The target is a PqqD family protein from Streptomyces: MPLLQLTERTAFDPADGAGILLGGSQGDYFELNPVATLMLQAALRYDTAEEAVSHLRERIDASEDTLREGLADLTAQLAEKRLAEPGRTPTSSS

The starting antibody Fv, with its heavy chain (HC) and light chain (LC) each numbered sequentially: VH: QVQLVQSGAEVKKPGASVKVSCKAFGYTFTFYLIHWVRQAPGQGLEWVGWIDPGYGITKYAQKFQGRVTMTRDTSISTAYMELSRLRSDDTAVYYCARDLDFFWLIGMAVWGQGTMVTVSS VL: DIQMTQSPSSVSASVGDRVTIACRASQDIRNMLNWYQQRPGKAPQLLIYAADNLLSGVPSRFSGSGSGTDFTLTINSLQPEDFATYYCQQYRGFPWTFGGGTKLEIK

Here is the predicted structure of the unmutated complex.
């Protein structure tokens, strides 16, 4: 179970560079900078902050503590916007 | 004290190249986009492109594709913009500017002082 | 490219006046619009992002509104330091584009 799951009506396209999030019935969209795009990809892929930060350190020139703080802040902001939530077992309903 | 400090004014001939530097202070250089914007004398603002210093990728306005190259040196927290095959209508003040937020592409919150580039025969 | 049209191109007003500057996008940009102030000989400064969010430290006499294609910047009780040129800028799509500017002159 990864650190984050996108909410049901949210789509993420990492694009070539800045990623795009599309969510909500009104066609809301958000553009992430490339570092934040990498952070979101790691949060959707890895189960723990330690694994995600270890991966990110190979690609982003920043300290482990800085990456951990950034990842936590991104997670909180996505939850506030209702674009993602902490990872959980998917339900079978649609 | 977050700030961006640019290199000094340049005078160039048509056909030459110019490279402007932008040194960052007071924040984590690798987490924020650096945009480049120019302003011809007495004119409005024109976005040239951006670089992500942490990942090293760029995006340029189509008008500048093939003539502009943006780079950075993370060891000295400095971004660069090089513009080649200069023309007289490239005469402008060139600004570097940091994005507002290290997550979202929103706007240019911190600006350098500007670098005047004059292209004349 | 998304074209941004500002009006008026210049305005003269007195201290204490209310001034409104309009900005129109050539297509729907949702709320993805910024306002900048540029004083003579200085770099631009971000005032407002996402149409109506004041940047920290910007006086409350500045406000923004609008969505879609039509946006306004309002200064309620103009002060002498507000003499500047104001630019709108869309960030819905690349290239990012600016309006032509509105020069505000204090009588």

All structures and binding outcomes described here are computed predictions, not measurements.

## Mutant 1: HC 33, 54 and 102

We mutate HC leucine 33 to tryptophan, glycine 54 to valine and phenylalanine 102 to tryptophan. HC Leu33 rests against target Asn33, while the other two only graze the target. Should these mutations be adopted, the target is predicted to be held far more weakly, so the starting design remains the incumbent, our best so far. No reliable bound structure emerges. Three larger side chains may crowd the interface, but we cannot single one out.

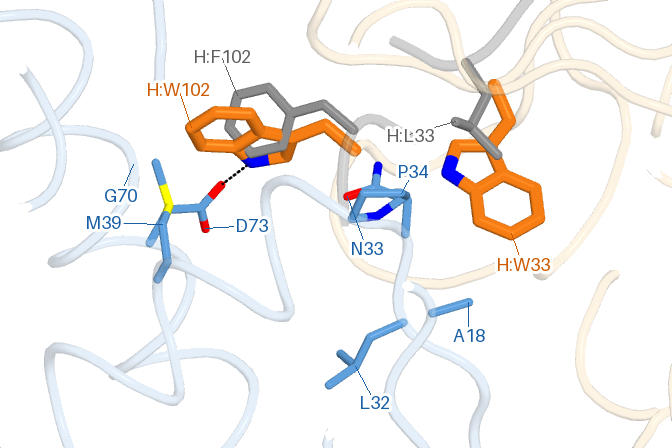
HC phenylalanine 102 and leucine 33, each to tryptophan, near target Asn33, Pro34 and Asp73, with old side chains gray, new ones orange and target residues blue. The close-ups each come from a single predicted structure, whose polar contacts are dashed; the discussion ignores those that don't recur across predictions.

## Mutant 2: LC 30

LC arginine 30 goes to asparagine in CDR-L1. The arginine hydrogen-bonds to the backbone of target Gly27 and lies against target Tyr29. Bearing this mutation, the binder has about the same predicted strength, and the incumbent stays. Asparagine only brushes those residues, suggesting that the arginine's contacts contribute little.

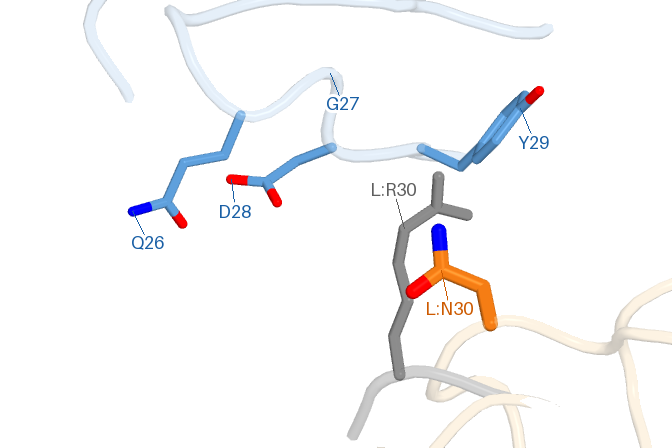
LC arginine 30 to asparagine, beside target Gly27 and Tyr29.

## Mutant 3: HC 55

Let's talk about HC tyrosine 55 to threonine, in CDR-H2, where the tyrosine touches target Leu38. It greatly helps predicted binding, and this mutant becomes the incumbent. Threonine sits against target Pro34 and Val35, at the start of a helix. It probably fits closely into a spot that the rigid aromatic ring cannot occupy.

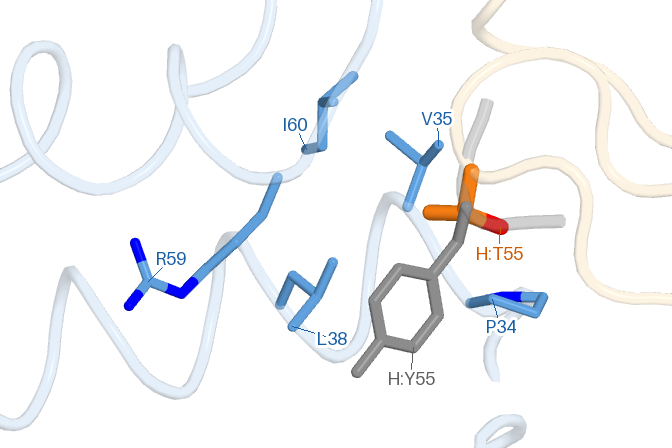
HC tyrosine 55 to threonine, with target Pro34, Val35 and Leu38.

## Mutant 4: HC 30, 33 and 101

Here we change HC threonine 30 to isoleucine, leucine 33 to phenylalanine and aspartate 101 to phenylalanine. The threonine skims target Val35, Asp61 and Ala62, the leucine contacts target Asn33, and the aspartate just reaches target Gln77. When these mutations enter the incumbent, predicted binding is greatly weakened, and we drop them. There is no trustworthy complex to inspect. As in mutant 1, an aromatic residue replaces HC Leu33, which makes it a suspect, though neither mutant isolates it.

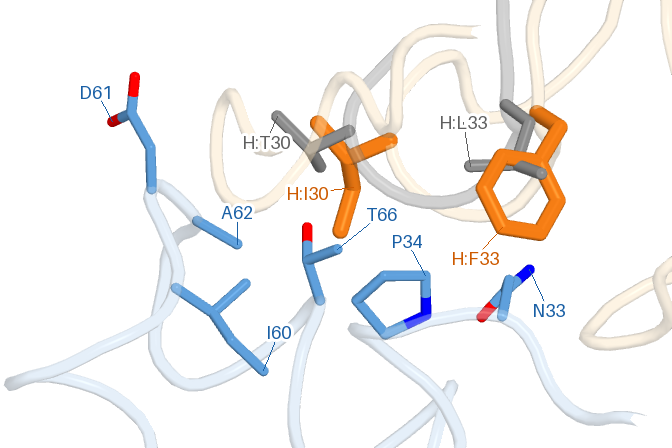
HC threonine 30 to isoleucine and leucine 33 to phenylalanine, with target Asn33, Pro34, Asp61 and Ala62.

## Mutant 5: HC 55

Next is HC threonine 55 to methionine, replacing a side chain that touches target Pro34 and Val35. In terms of predicted binding, this is neither a gain nor a loss, so threonine stays. Flexible methionine keeps both contacts and also reaches target Leu38. Comparing tyrosine, threonine and methionine suggests that covering the start of the helix matters more than that extra reach.

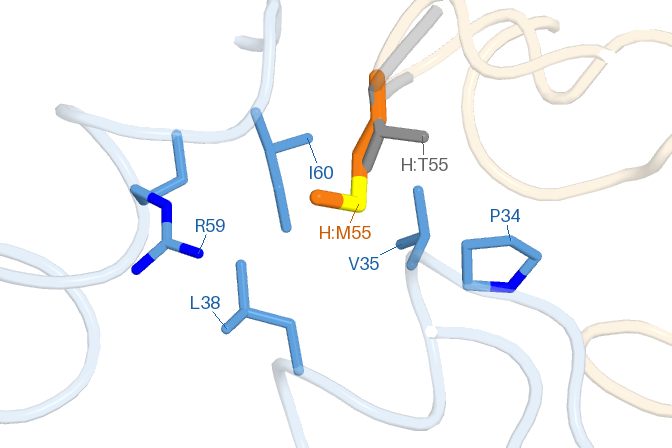
HC threonine 55 to methionine, with target Pro34, Val35 and Leu38.

## Mutant 6: HC 52

We mutate HC aspartate 52 to isoleucine. The aspartate lies against target Pro34 and Val35 and hydrogen-bonds to the latter's backbone. The mutation makes predicted binding much weaker and is discarded. Isoleucine keeps only the proline contact, and HC Thr55 loses its hold on both residues. Backbone NH groups in a helix's first turn lack partners within the helix, so the likely cost is removing an acceptor that satisfies one.

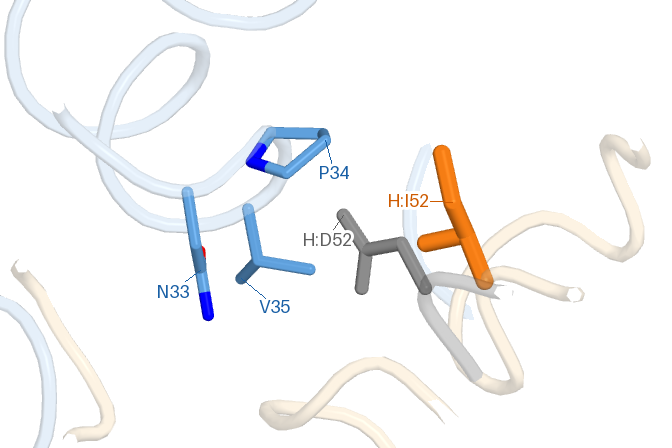
HC aspartate 52 to isoleucine, with target Asn33, Pro34 and Val35.

## Mutant 7: HC 103

HC phenylalanine 103 goes to tryptophan in CDR-H3. The phenylalanine contacts target Ala36, Met39, Asp73, Leu74 and Gln77, and its backbone pairs with that of target Asn33. Should tryptophan be adopted, we expect the target to be held about equally tightly, so the incumbent stands. Tryptophan keeps the backbone bond, covers a similar patch and hydrogen-bonds to target Asp73. That new bond may merely replace one made with water.

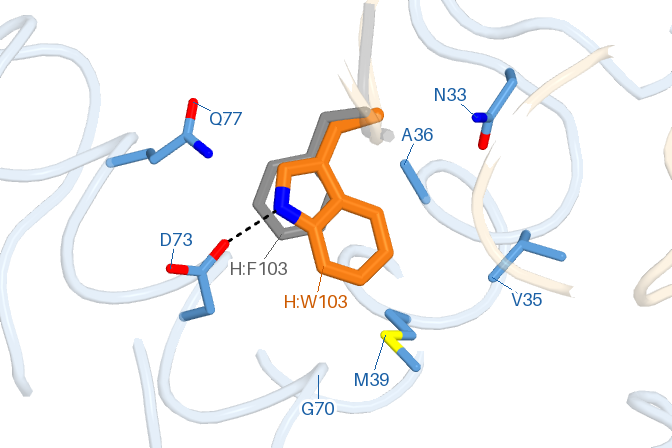
HC phenylalanine 103 to tryptophan, among target Asn33, Ala36, Met39 and Asp73.

## Mutant 8: HC 31

Now take HC phenylalanine 31 to alanine, in CDR-H1. The ring nestles among target Val35, Met39, Thr66, Leu67 and Gly70, while the backbone bonds to target Asn33. Bearing alanine, the binder is predicted to bind far less strongly, so we keep phenylalanine. Alanine makes no lasting contact with the target. A methyl group presumably cannot fill this largely nonpolar space between two helices.

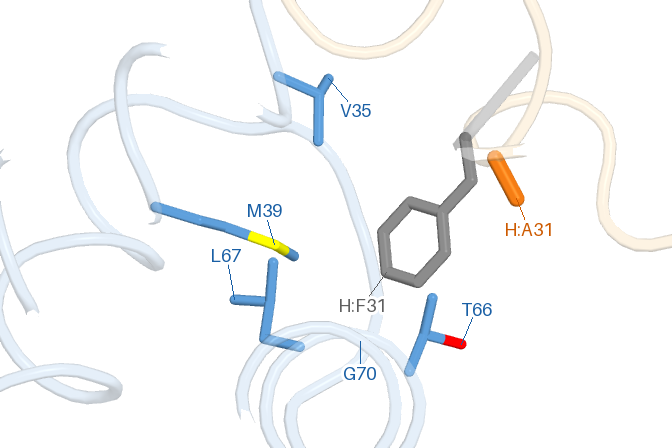
HC phenylalanine 31 to alanine, with target Val35, Met39, Thr66, Leu67 and Gly70.

## Mutant 9: HC 103

Let's talk about HC phenylalanine 103 to valine, replacing the ring that spans target Ala36, Met39, Asp73, Leu74 and Gln77. It hardly changes predicted binding, and phenylalanine stays. Valine touches target Leu32, Ala36, Leu74 and Gln77 and retains the backbone bond with target Asn33, while HC Phe102 picks up target Met39. Backbone pairing and some hydrophobic cover seem to matter more here than size.

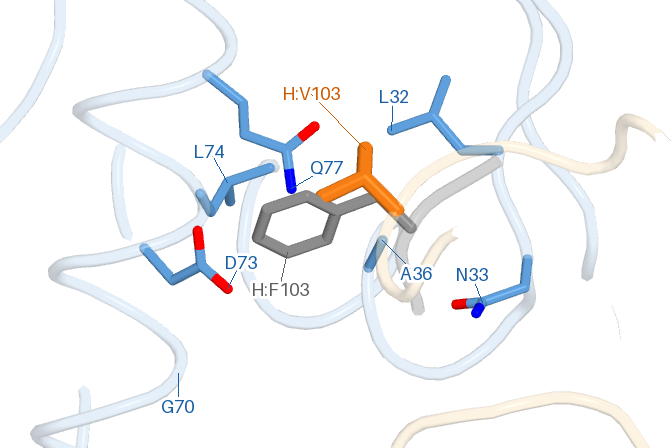
HC phenylalanine 103 to valine, with target Leu32, Asn33, Ala36 and Leu74.

## Mutant 10: HC 101

We change HC aspartate 101 to histidine. The aspartate has only a glancing contact with target Gln77. When histidine is introduced, predicted binding is left essentially unchanged, and the incumbent is retained. Histidine finds no stable partner on the target, so this position probably lies at the margin of the interface.

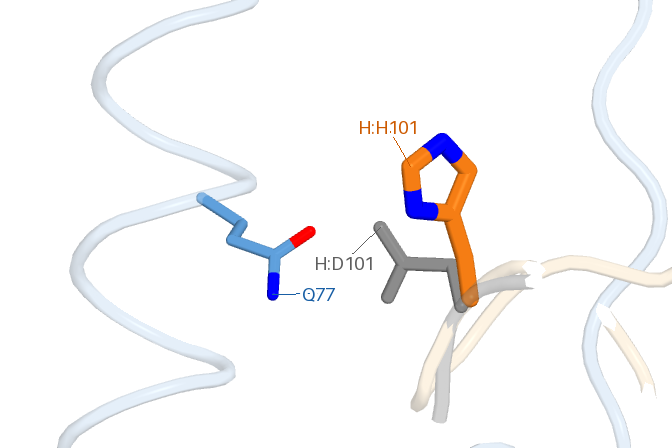
HC aspartate 101 to histidine, near target Gln77.

## Mutant 11: HC 102

HC phenylalanine 102 goes to proline. In the incumbent, the ring leans on target Asp73 and the backbone bonds to target Asn33. In terms of predicted binding, proline is an improvement, giving us a new incumbent. It only grazes target Asp73 and Gln77, so contacts do not explain the gain. Proline restricts the backbone and may hold CDR-H3 nearer its bound shape.

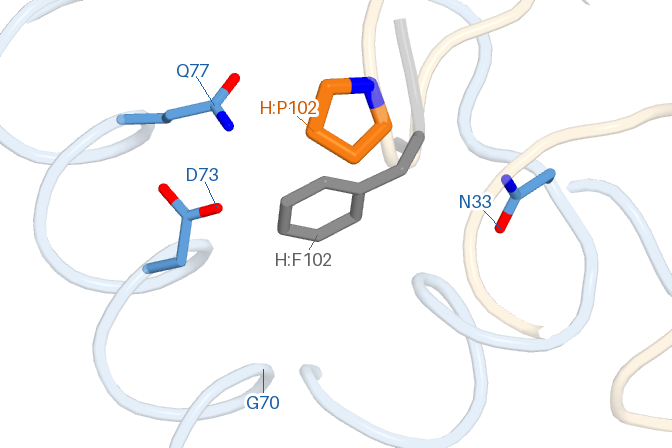
HC phenylalanine 102 to proline, with target Asn33, Asp73 and Gln77.

## Mutant 12: HC 103 and 104, LC 30

This mutant combines HC phenylalanine 103 to histidine, HC tryptophan 104 to aspartate and LC arginine 30 to histidine. The phenylalanine covers the patch around target Ala36 and Leu74, and the arginine meets target Gly27 and Tyr29. The tryptophan lies among target Leu21, Phe30, Leu32, Leu78 and Lys81 and hydrogen-bonds to target Gln77. Together, the mutations make predicted binding much weaker, and none is kept.

HC His103 preserves the backbone pairing with target Asn33, but HC Asp104 scarcely reaches the target and LC His30 makes no persistent contact. Putting a short, charged side chain at the tryptophan's hydrophobic pocket is the likeliest cause, since the other two positions tolerate other single changes. This mutant does not isolate it, however.

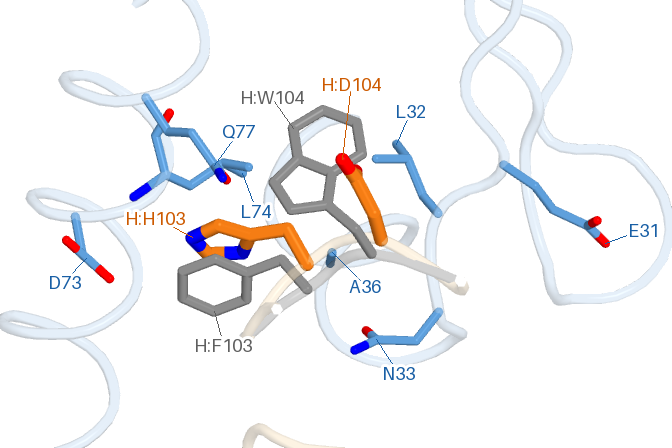
HC phenylalanine 103 to histidine and tryptophan 104 to aspartate, with target Leu32, Asn33, Leu74 and Gln77.

## Mutant 13: HC 102

We mutate HC proline 102 to leucine. The proline lightly touches target Asp73 and Gln77. Should leucine be adopted, the target is predicted to be held more weakly, so proline stays. Leucine leans on target Asp73, as phenylalanine does. Both may offer this charged residue little while giving up proline's restraint on the loop.

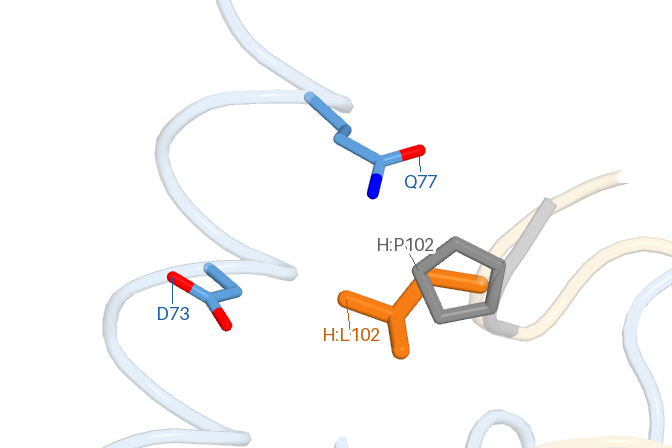
HC proline 102 to leucine, near target Asp73 and Gln77.

## Mutant 14: HC 28 and 52, LC 92

We combine HC threonine 28 to isoleucine, HC aspartate 52 to phenylalanine and LC arginine 92 to serine. The threonine brushes target Thr66, the aspartate bonds to the backbone of target Val35, and the arginine skims target Tyr29. Bearing all three mutations, the binder is expected to bind far less strongly, and the incumbent stands.

HC Ile28 settles on target Thr66, and LC Ser92 grazes target Glu31. HC Phe52 covers target Asn33, Pro34 and Val35, but the hydrogen bond is gone, as are the HC Thr55 contacts. The resemblance to mutant 6 points to HC 52, without clearing the other mutations.

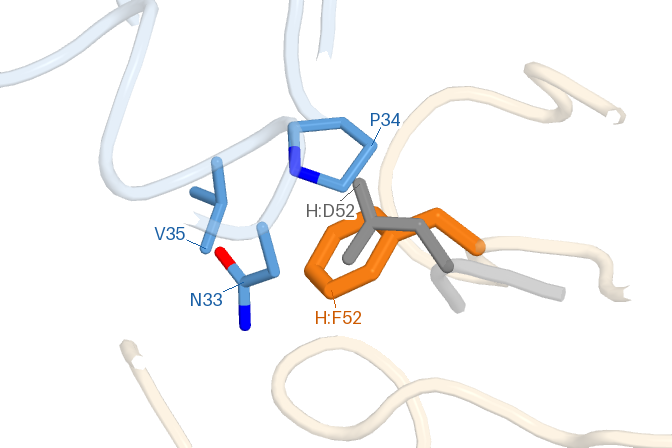
HC aspartate 52 to phenylalanine, with target Asn33, Pro34 and Val35.

## Mutant 15: HC 30

Let's talk about HC threonine 30 to arginine, where the threonine lightly touches target Val35, Asp61, Ala62 and Thr66. It badly hurts predicted binding and is set aside. Arginine bonds to the backbone of target Asp61 and rests on target Ala62. Some contacts also appear elsewhere, but HC Phe31 loses its bond to target Asn33 and HC Phe103 leaves target Met39. Accommodating the long side chain may shift the central contacts unfavorably.

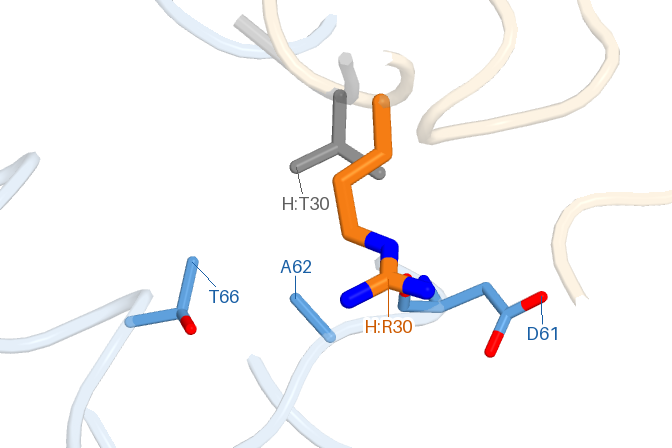
HC threonine 30 to arginine, with target Asp61, Ala62 and Thr66.

## Mutant 16: HC 30 and 105, LC 94

We change HC threonine 30 to serine, HC leucine 105 to isoleucine and LC phenylalanine 94 to tyrosine. The threonine skims the loop around target Asp61, and the phenylalanine just reaches target Glu31. The leucine lies along target Glu31, Leu32 and Asn33, pairing backbones with the glutamate. When these mutations enter the incumbent, predicted binding is improved, and all three are kept.

HC Ser30 bonds to the backbone of target Asp61, as arginine does but with much less bulk. HC Ile105 preserves the leucine's contacts, and LC Tyr94 touches and hydrogen-bonds to target Glu31. Nearby, HC Pro102 and Phe103 gain backbone bonds to target Asn33. The new polar contacts plausibly help, but no single mutation can take the credit.

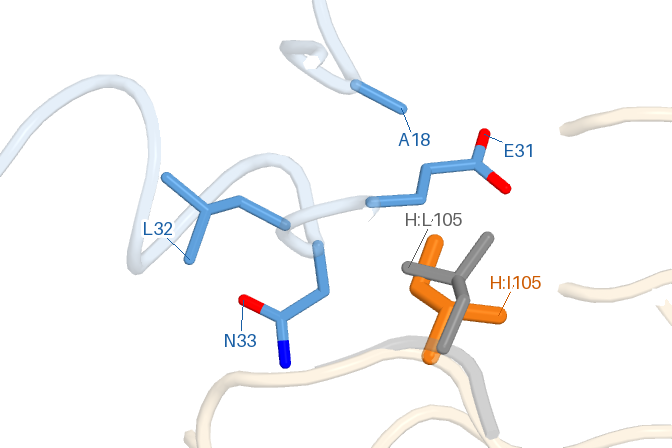
HC leucine 105 to isoleucine, with target Glu31, Leu32 and Asn33.

## What the predictions favor

Mutant 16 is the best design overall, with far stronger predicted binding than the start. It carries HC Ser30, Thr55, Pro102 and Ile105, together with LC Tyr94.

Its sequence is: VH: QVQLVQSGAEVKKPGASVKVSCKAFGYTFSFYLIHWVRQAPGQGLEWVGWIDPGTGITKYAQKFQGRVTMTRDTSISTAYMELSRLRSDDTAVYYCARDLDPFWIIGMAVWGQGTMVTVSS VL: DIQMTQSPSSVSASVGDRVTIACRASQDIRNMLNWYQQRPGKAPQLLIYAADNLLSGVPSRFSGSGSGTDFTLTINSLQPEDFATYYCQQYRGYPWTFGGGTKLEIK

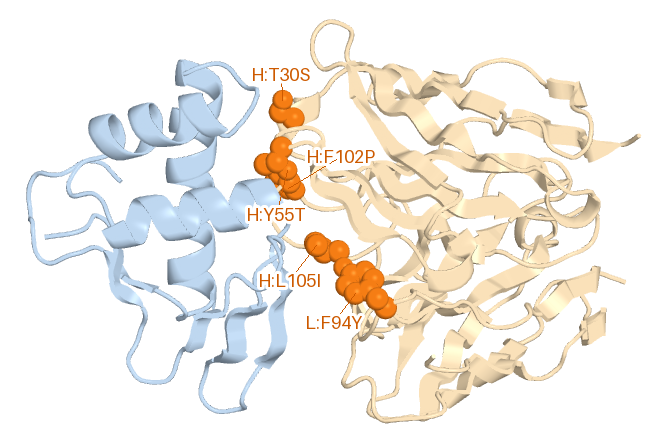
The whole final complex, with the target pale blue, the binder pale orange and side chains that differ from the start as orange spheres.

The predictions favor an interface carried mainly by the heavy chain, with large hydrophobic side chains at two sites. HC Phe31 fills the space between two target helices, and HC Trp104 occupies the pocket around target Phe30 and Leu78, although its role is inferred from a combined mutant.

At the helix beginning with target Pro34 and Val35, they favor a small hydrogen-bond acceptor, HC Asp52, beside threonine or methionine rather than tyrosine at HC 55. In CDR-H3, they favor proline at HC 102 and hydrophobic residues at HC 103 and 105, whose backbones pair with target Asn33 and Glu31. HC 103 accepts valine, phenylalanine or tryptophan. At the edges, hydroxyl groups at HC 30 and LC 94 belong to the best combination, while HC 101 and LC 30 tolerate the single changes tried.

The predictions argue against trimming HC 31 to alanine, making HC 52 nonpolar or placing arginine at HC 30. With less certainty, they also disfavor aspartate at HC 104 and aromatic bulk at HC 33.